Interviewer: What is the target?

Designer: A bacterial toxin of the BrnT family, or possibly one domain of it. The site centres on a strand and the acidic loop that follows it, with neighbouring strands and a helix alongside. Every structure and outcome here comes from a computational model, so the effects are plausible but have not been measured.

Interviewer: We have this target sequence: MKPPRQIFEFDAAKAASNLEKHGVSFAEAMTVFDDALSSTLPDDQRSNDELRFITVGMSSRQRLLFVVYTDTVSSIRIIGARLATATERKQYEET

The starting design, a 79-residue minibinder, reads: MSAASRGLLRNLPKDYRAMSPEERRIFAEIVRMVYREGASEEEIREFIRRNVAERDPEFAKFLVMLFSAELIRVFRAMQ

Predicted starting complex, target first:
């Protein structure tokens, strides 16, 4: 049984900055959450009441992304996204 | 990485959403112990035993499985 749907939030200025800096749109980053093979790890970033998570997964554009977000009861708030490194790709591909 | 560990990581966002505020606080503390304090698996198990196991035994079992030596290594490698 899977969750029925995800509701996404993000700061528009952060999305624009992320696209300029990393070449990854938050629209593309959202598609990583549809990857059944993705891996999620906790992140220990400071200054929020909600723990951040990192998901490494394949986007709809067939690129492996590293997506940072917070996960609340009602939504996923995307904070940043970039291409996965070689090390992160090895973790994703290891069986 | 074992299939069991991959399953734990895959379900982590859903499991986190199901945590109570108290459980989330405890979870975040253990994450800090792993990333900031270099806590060993043994130190984390002791923390769980002292602070969680009596009051919330099902959550304690989940934490022990998630913060295995294998997954601690994975968490630290993805930093």

How do they meet?

Designer: From the binder's first helix, L12 and Y16 rest on target F53, and R17 forms a salt bridge with target D71. From the second, F27, V31 and Y35 gather around target P42, while R36 pairs with target D44. From the fifth, F75 and M78 cover target L41. Each step makes swaps in the running best, and they carry forward only if the variant beats it.

Interviewer: The first step combines R10Y, R24N, F27I and A77L. What happens?

Designer: It comes out far behind in the prediction, with no reliable pose. Binder R10 and A77 only graze the target, but R24 has a salt bridge to target E50, and F27 lies against target P42, L51 and F53. Losing that charge or that ring could be costly, though the swaps can't be judged separately.

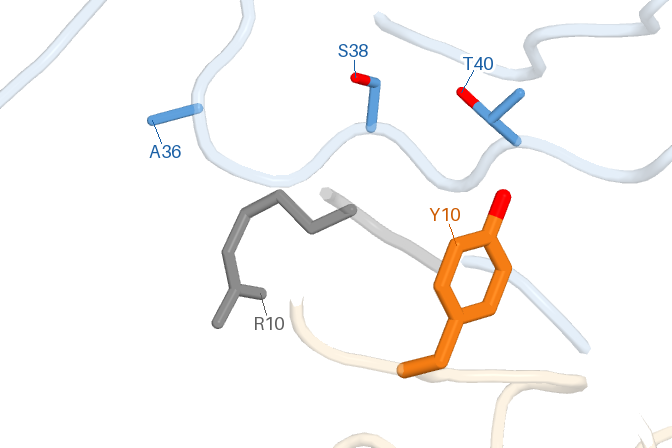
R10Y laid onto the earlier pose near target A36, S38 and T40, with the old side chain gray, the new one orange and target residues blue. In every panel, a dashed line is a polar contact in that particular model; the discussion ignores those that don't recur across predictions.

Interviewer: What about M1T, at the binder's tip?

Designer: Predicted affinity is higher, and this becomes the running best. Methionine just brushes target T95, whereas the shorter threonine settles against it. Binder P13 also gains contact with target D71, and R17 with target V73, so the benefit may come from a small adjustment along the first helix.

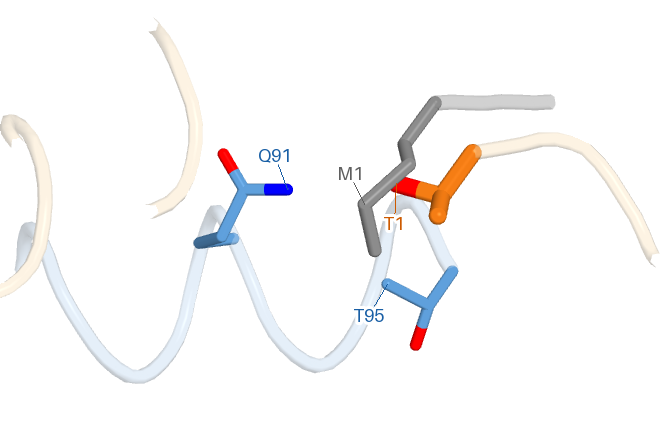
M1T beside target Q91 and T95.

Interviewer: And L9M, L12Y, P13A and A28G together?

Designer: They are expected to reduce affinity sharply, and the model can't place the binder with confidence. Binder L9 and A28 have only glancing contacts, while L12 sits on target P42 and F53, and P13 on target T40, F53 and D71. Tyrosine might crowd that surface, and glycine might loosen the second helix, but neither is isolated.

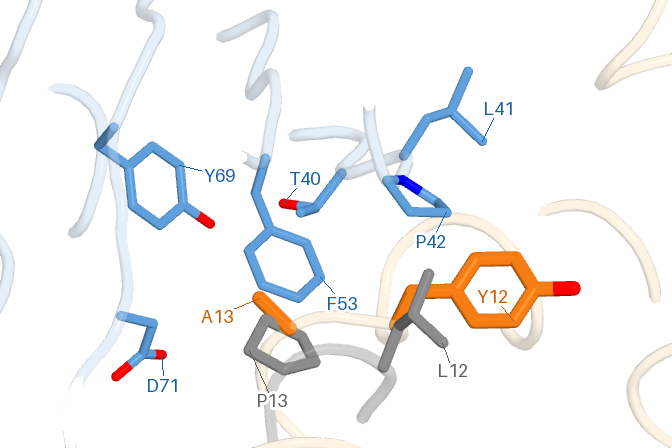
P13A and L12Y near target T40, P42, F53 and D71.

Interviewer: How does L9V do alone?

Designer: It falls far behind in the prediction, again without a dependable pose. Binder L9 hardly meets target T40, so its contacts don't explain this. Valine is shorter and less comfortable in a helix, which may disturb how this segment faces the target strand.

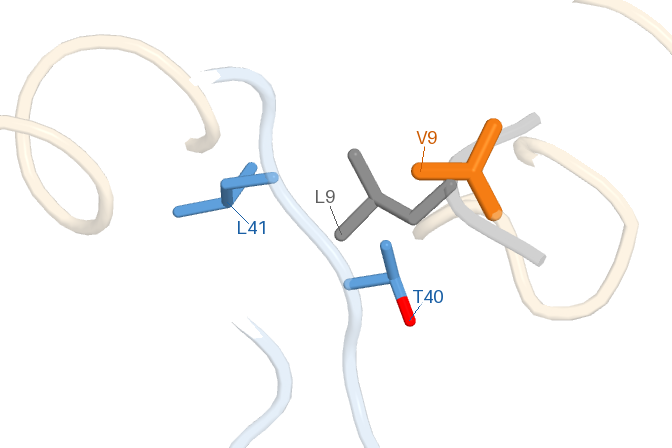
L9V next to target T40 and L41.

Interviewer: What does Y35I do in the second helix?

Designer: It is predicted to boost binding and joins the running best. Isoleucine keeps tyrosine's packing on target D43 and D44 but gives up the hydrogen bond to the backbone of target P42. Although some packing is lost elsewhere, binder L9 gains a backbone-to-backbone hydrogen bond with target T40, and R17 bonds to the backbone of target V73. Those more distant changes may account for the gain.

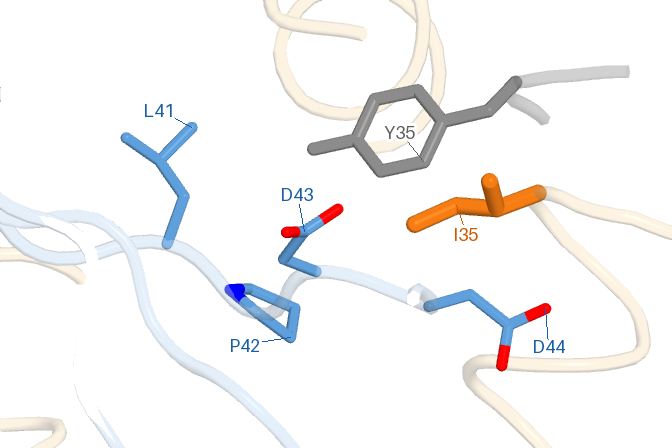
Y35I beside target P42, D43 and D44.

Interviewer: And F75N, in the fifth helix?

Designer: Predicted affinity is much lower. Phenylalanine spans target L41 and P42, while asparagine reaches only L41. Binder R10 picks up hydrogen bonds, but the ones L9 and R17 just gained disappear. A small polar side chain seems a poor cover for this hydrophobic patch.

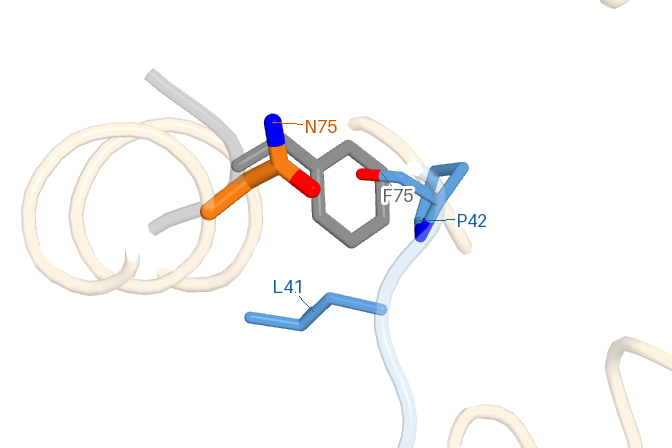
F75N against target L41 and P42.

Interviewer: Suppose the step is S5A, R32S, E37K and F75M.

Designer: That variant comes out a long way behind in the prediction. Binder positions 5 and 37 make no lasting target contact before or after, and 32 only skims target D44. Methionine at 75 keeps target P42 but lets go of L41, and the same L9 and R17 bonds vanish. This fits a need for a broad ring at 75, though the other swaps may contribute.

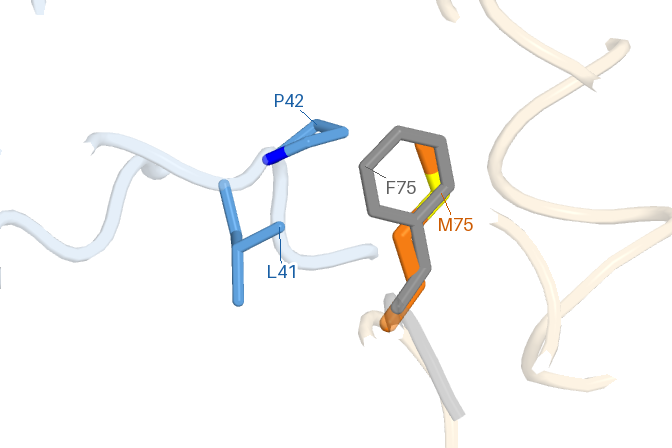
F75M near target L41 and P42.

Interviewer: What about R36Y?

Designer: It is predicted to diminish binding severely, leaving no trustworthy pose. Binder R36 lies against target D44 and forms a salt bridge with it. Tyrosine has no positive charge to offer that acidic loop, which is the likely problem.

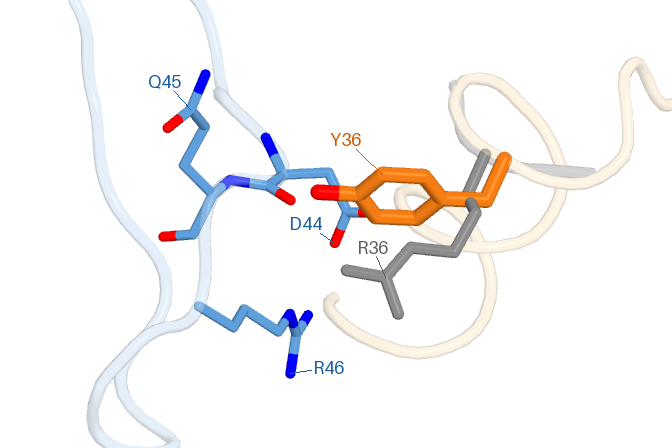
R36Y laid onto the earlier pose, by target D44, Q45 and R46.

Interviewer: How do F27M, A28G, F75L and M78R fare?

Designer: Predicted affinity drops a great deal, and the placement is uncertain. The binder loses both aromatic rings, F27 and F75, that flank target P42. Binder M78, which rests on target L41, F66 and E88, becomes charged in a largely hydrophobic spot. Any of these could hurt, as could glycine within a helix.

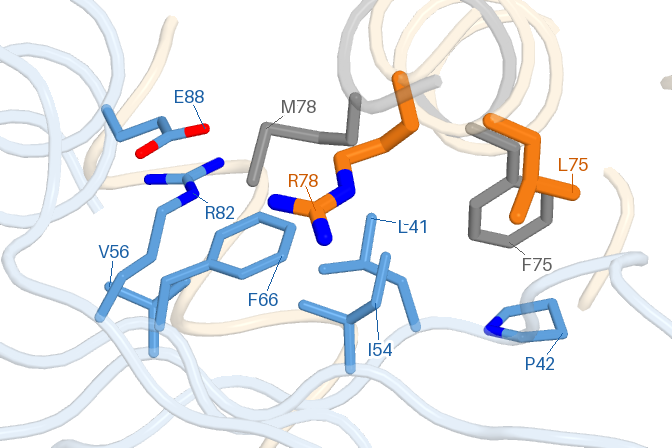
M78R and F75L laid onto the earlier pose, near target L41, P42, F66 and E88.

Interviewer: And R32L by itself?

Designer: It is expected to reduce affinity greatly. Leucine actually packs on target D44, which arginine only grazes, but the binder shifts. Binder L9 loses its bond to target T40, and R17 loses hold of target V73. Positive charge near the acidic loop may help orient the binder even without a steady salt bridge.

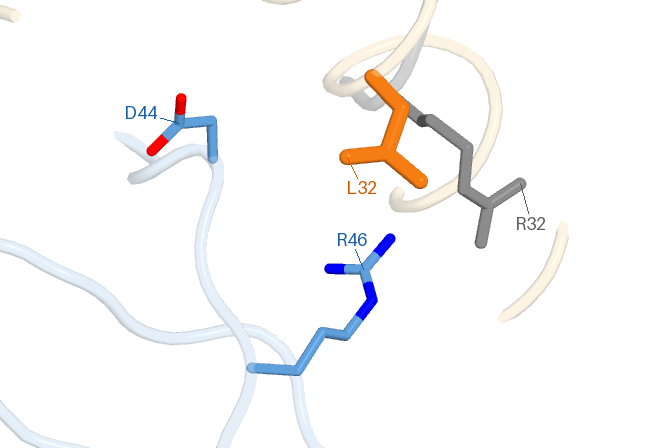
R32L beside target D44 and R46.

Interviewer: What comes of F27V, A28Y, R36N and M78F?

Designer: The set lands far behind in the prediction, with no convincing pose. It shrinks binder F27 over target P42, L51 and F53, removes the charge paired with target D44, and adds rings at binder positions 28 and 78. The lost charge echoes R36Y, but no single swap can be blamed.

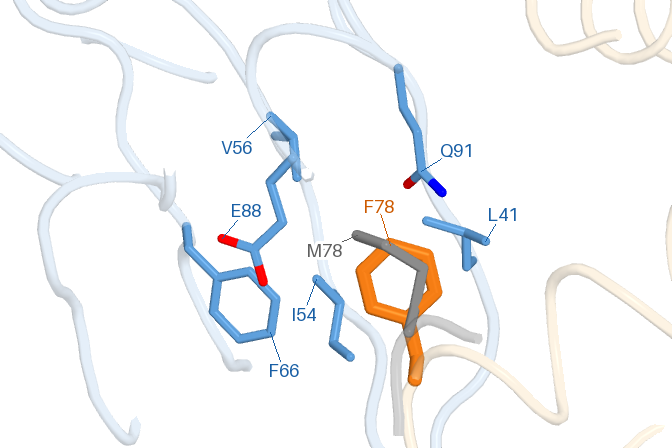
M78F laid onto the earlier pose, near target L41, V56, F66 and E88.

Interviewer: What about M78Y alone?

Designer: Predicted affinity is far lower. Tyrosine keeps methionine's contacts with target L41, F66 and E88 and adds V56 and Q91. Yet the hydrogen bonds from binder L9 to target T40 and from R17 to target V73 are lost. The large, rigid ring may lever the binder away from them, so more local contact needn't mean a better interface.

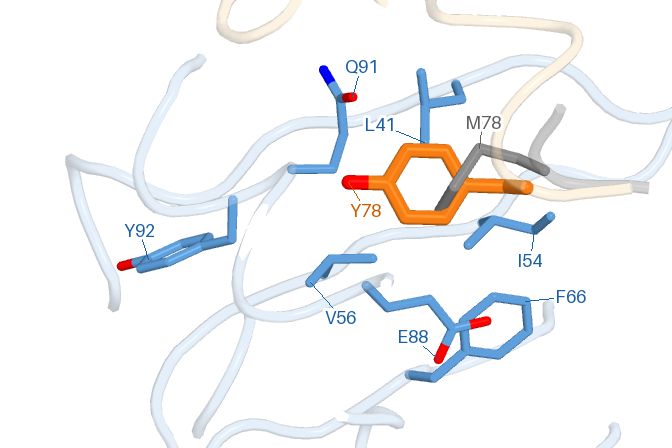
M78Y among target L41, V56, F66, E88 and Q91.

Interviewer: And L9F, A28K, V31L and M78L as a group?

Designer: They come out behind in the prediction. Binder F9 packs on target T40 and L41 but lacks leucine's backbone bond. K28 hydrogen-bonds to the backbone of target D49, and both K28 and L31 reach target Q45. Meanwhile L78 loses target F66, and binder F27 loses target F53. The new contacts apparently don't repay the lost ones.

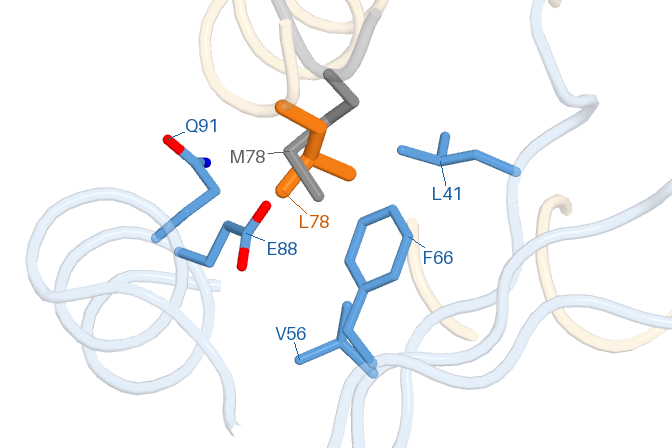
M78L near target L41, F66 and E88.

Interviewer: What does P13R do in the first helix?

Designer: It is expected to enhance affinity, and it enters the running best. Proline rests on target T40, while the long arginine stretches to target F33. Replacing proline may also steady the helix. Binder R17 loses its bond to the backbone of target V73, so that bond evidently isn't essential.

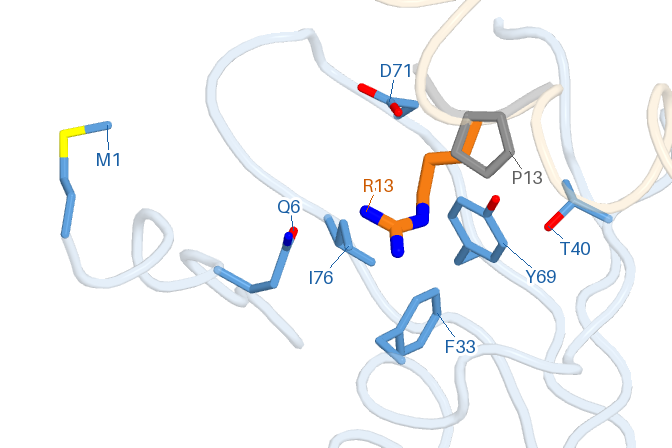
P13R near target F33, T40 and D71.

Interviewer: How about T1M, R10M, E23Q and I35Y?

Designer: This combination comes out ahead in the prediction, and all four carry forward. Binder M10 packs on target L37, a hydrophobic partner that arginine only brushes. Y35 regains its hydrogen bond to the backbone of target P42 and packs there too. Binder M1 makes only light contact, and Q23 nothing steady. Two swaps undo earlier gains, so those may depend on context, but no one swap can take the credit.

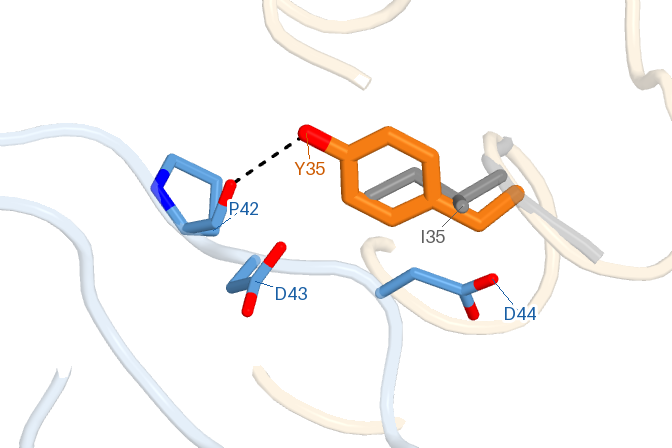
I35Y beside target P42, D43 and D44.

Interviewer: And M78H?

Designer: Predicted affinity is essentially unchanged, so methionine stays. Histidine gives up the packing on target L41, F66 and E88, and merely skims target I54 and F66. Tight packing here seems dispensable, and tyrosine's trouble may lie in its greater bulk.

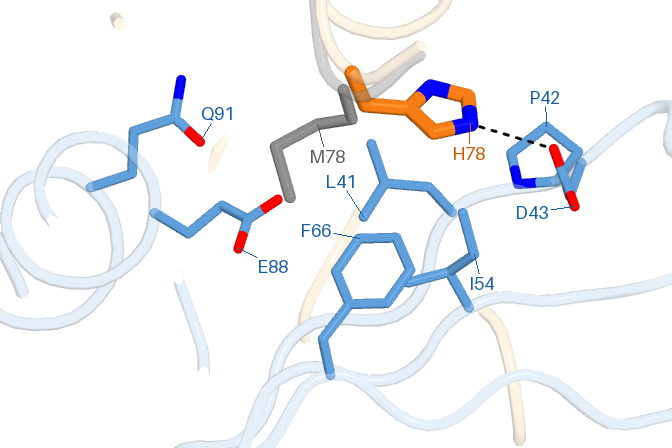
M78H near target L41, I54, F66 and E88.

Interviewer: What happens with L9F on its own?

Designer: It is predicted to diminish binding, so leucine stays. Both residues pack on target S39 and L41 and keep the backbone bond with target T40, so the contacts don't explain the difference. Considered alongside L9V, it suggests that leucine's size and shape suit this spot.

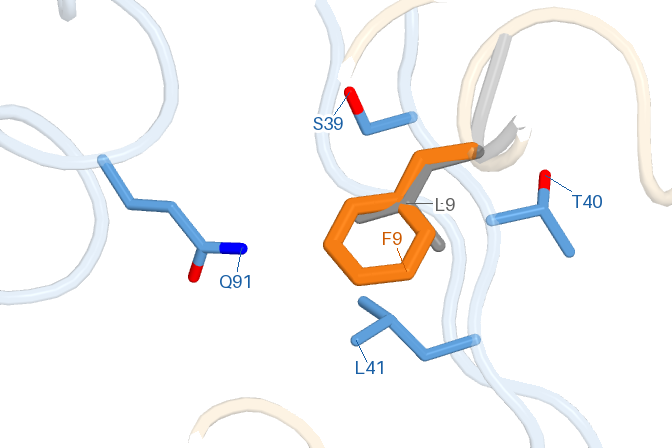
L9F against target S39, T40 and L41.

Interviewer: Which design is best overall?

Designer: The one from the step with T1M, R10M, E23Q and I35Y. It comes out far ahead of the start in the prediction, with a confidently modelled interface. Its net swaps are just R10M, P13R and E23Q.

Its sequence is: MSAASRGLLMNLRKDYRAMSPEQRRIFAEIVRMVYREGASEEEIREFIRRNVAERDPEFAKFLVMLFSAELIRVFRAMQ

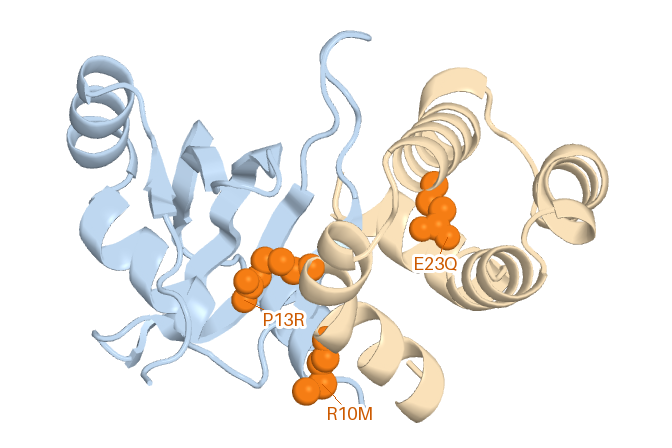
The final complex, with the target pale blue, the binder pale orange and side chains that differ from the start as orange spheres.

Interviewer: So what does this target want from a binder?

Designer: The predictions favor hydrophobic cover over target L41, P42, L51 and F53. Binder F75 has direct support from a single swap, while L12, Y16, F27 and V31 are supported mainly by their modelled contacts. They favor leucine at binder position 9, lying along the target strand with a backbone bond to T40, and arginine at 13, reaching target F33. Methionine at 10 appears to suit target L37.

They also favor arginine at binder positions 32 and 36, facing target D44, and the final model keeps binder R17 paired with target D71. Binder position 35 accepts tyrosine or isoleucine, and 78 accepts methionine or histidine. The predictions argue against a small polar residue at 75, valine or phenylalanine at 9, tyrosine at 78, and removing positive charge beside the target's acidic loop.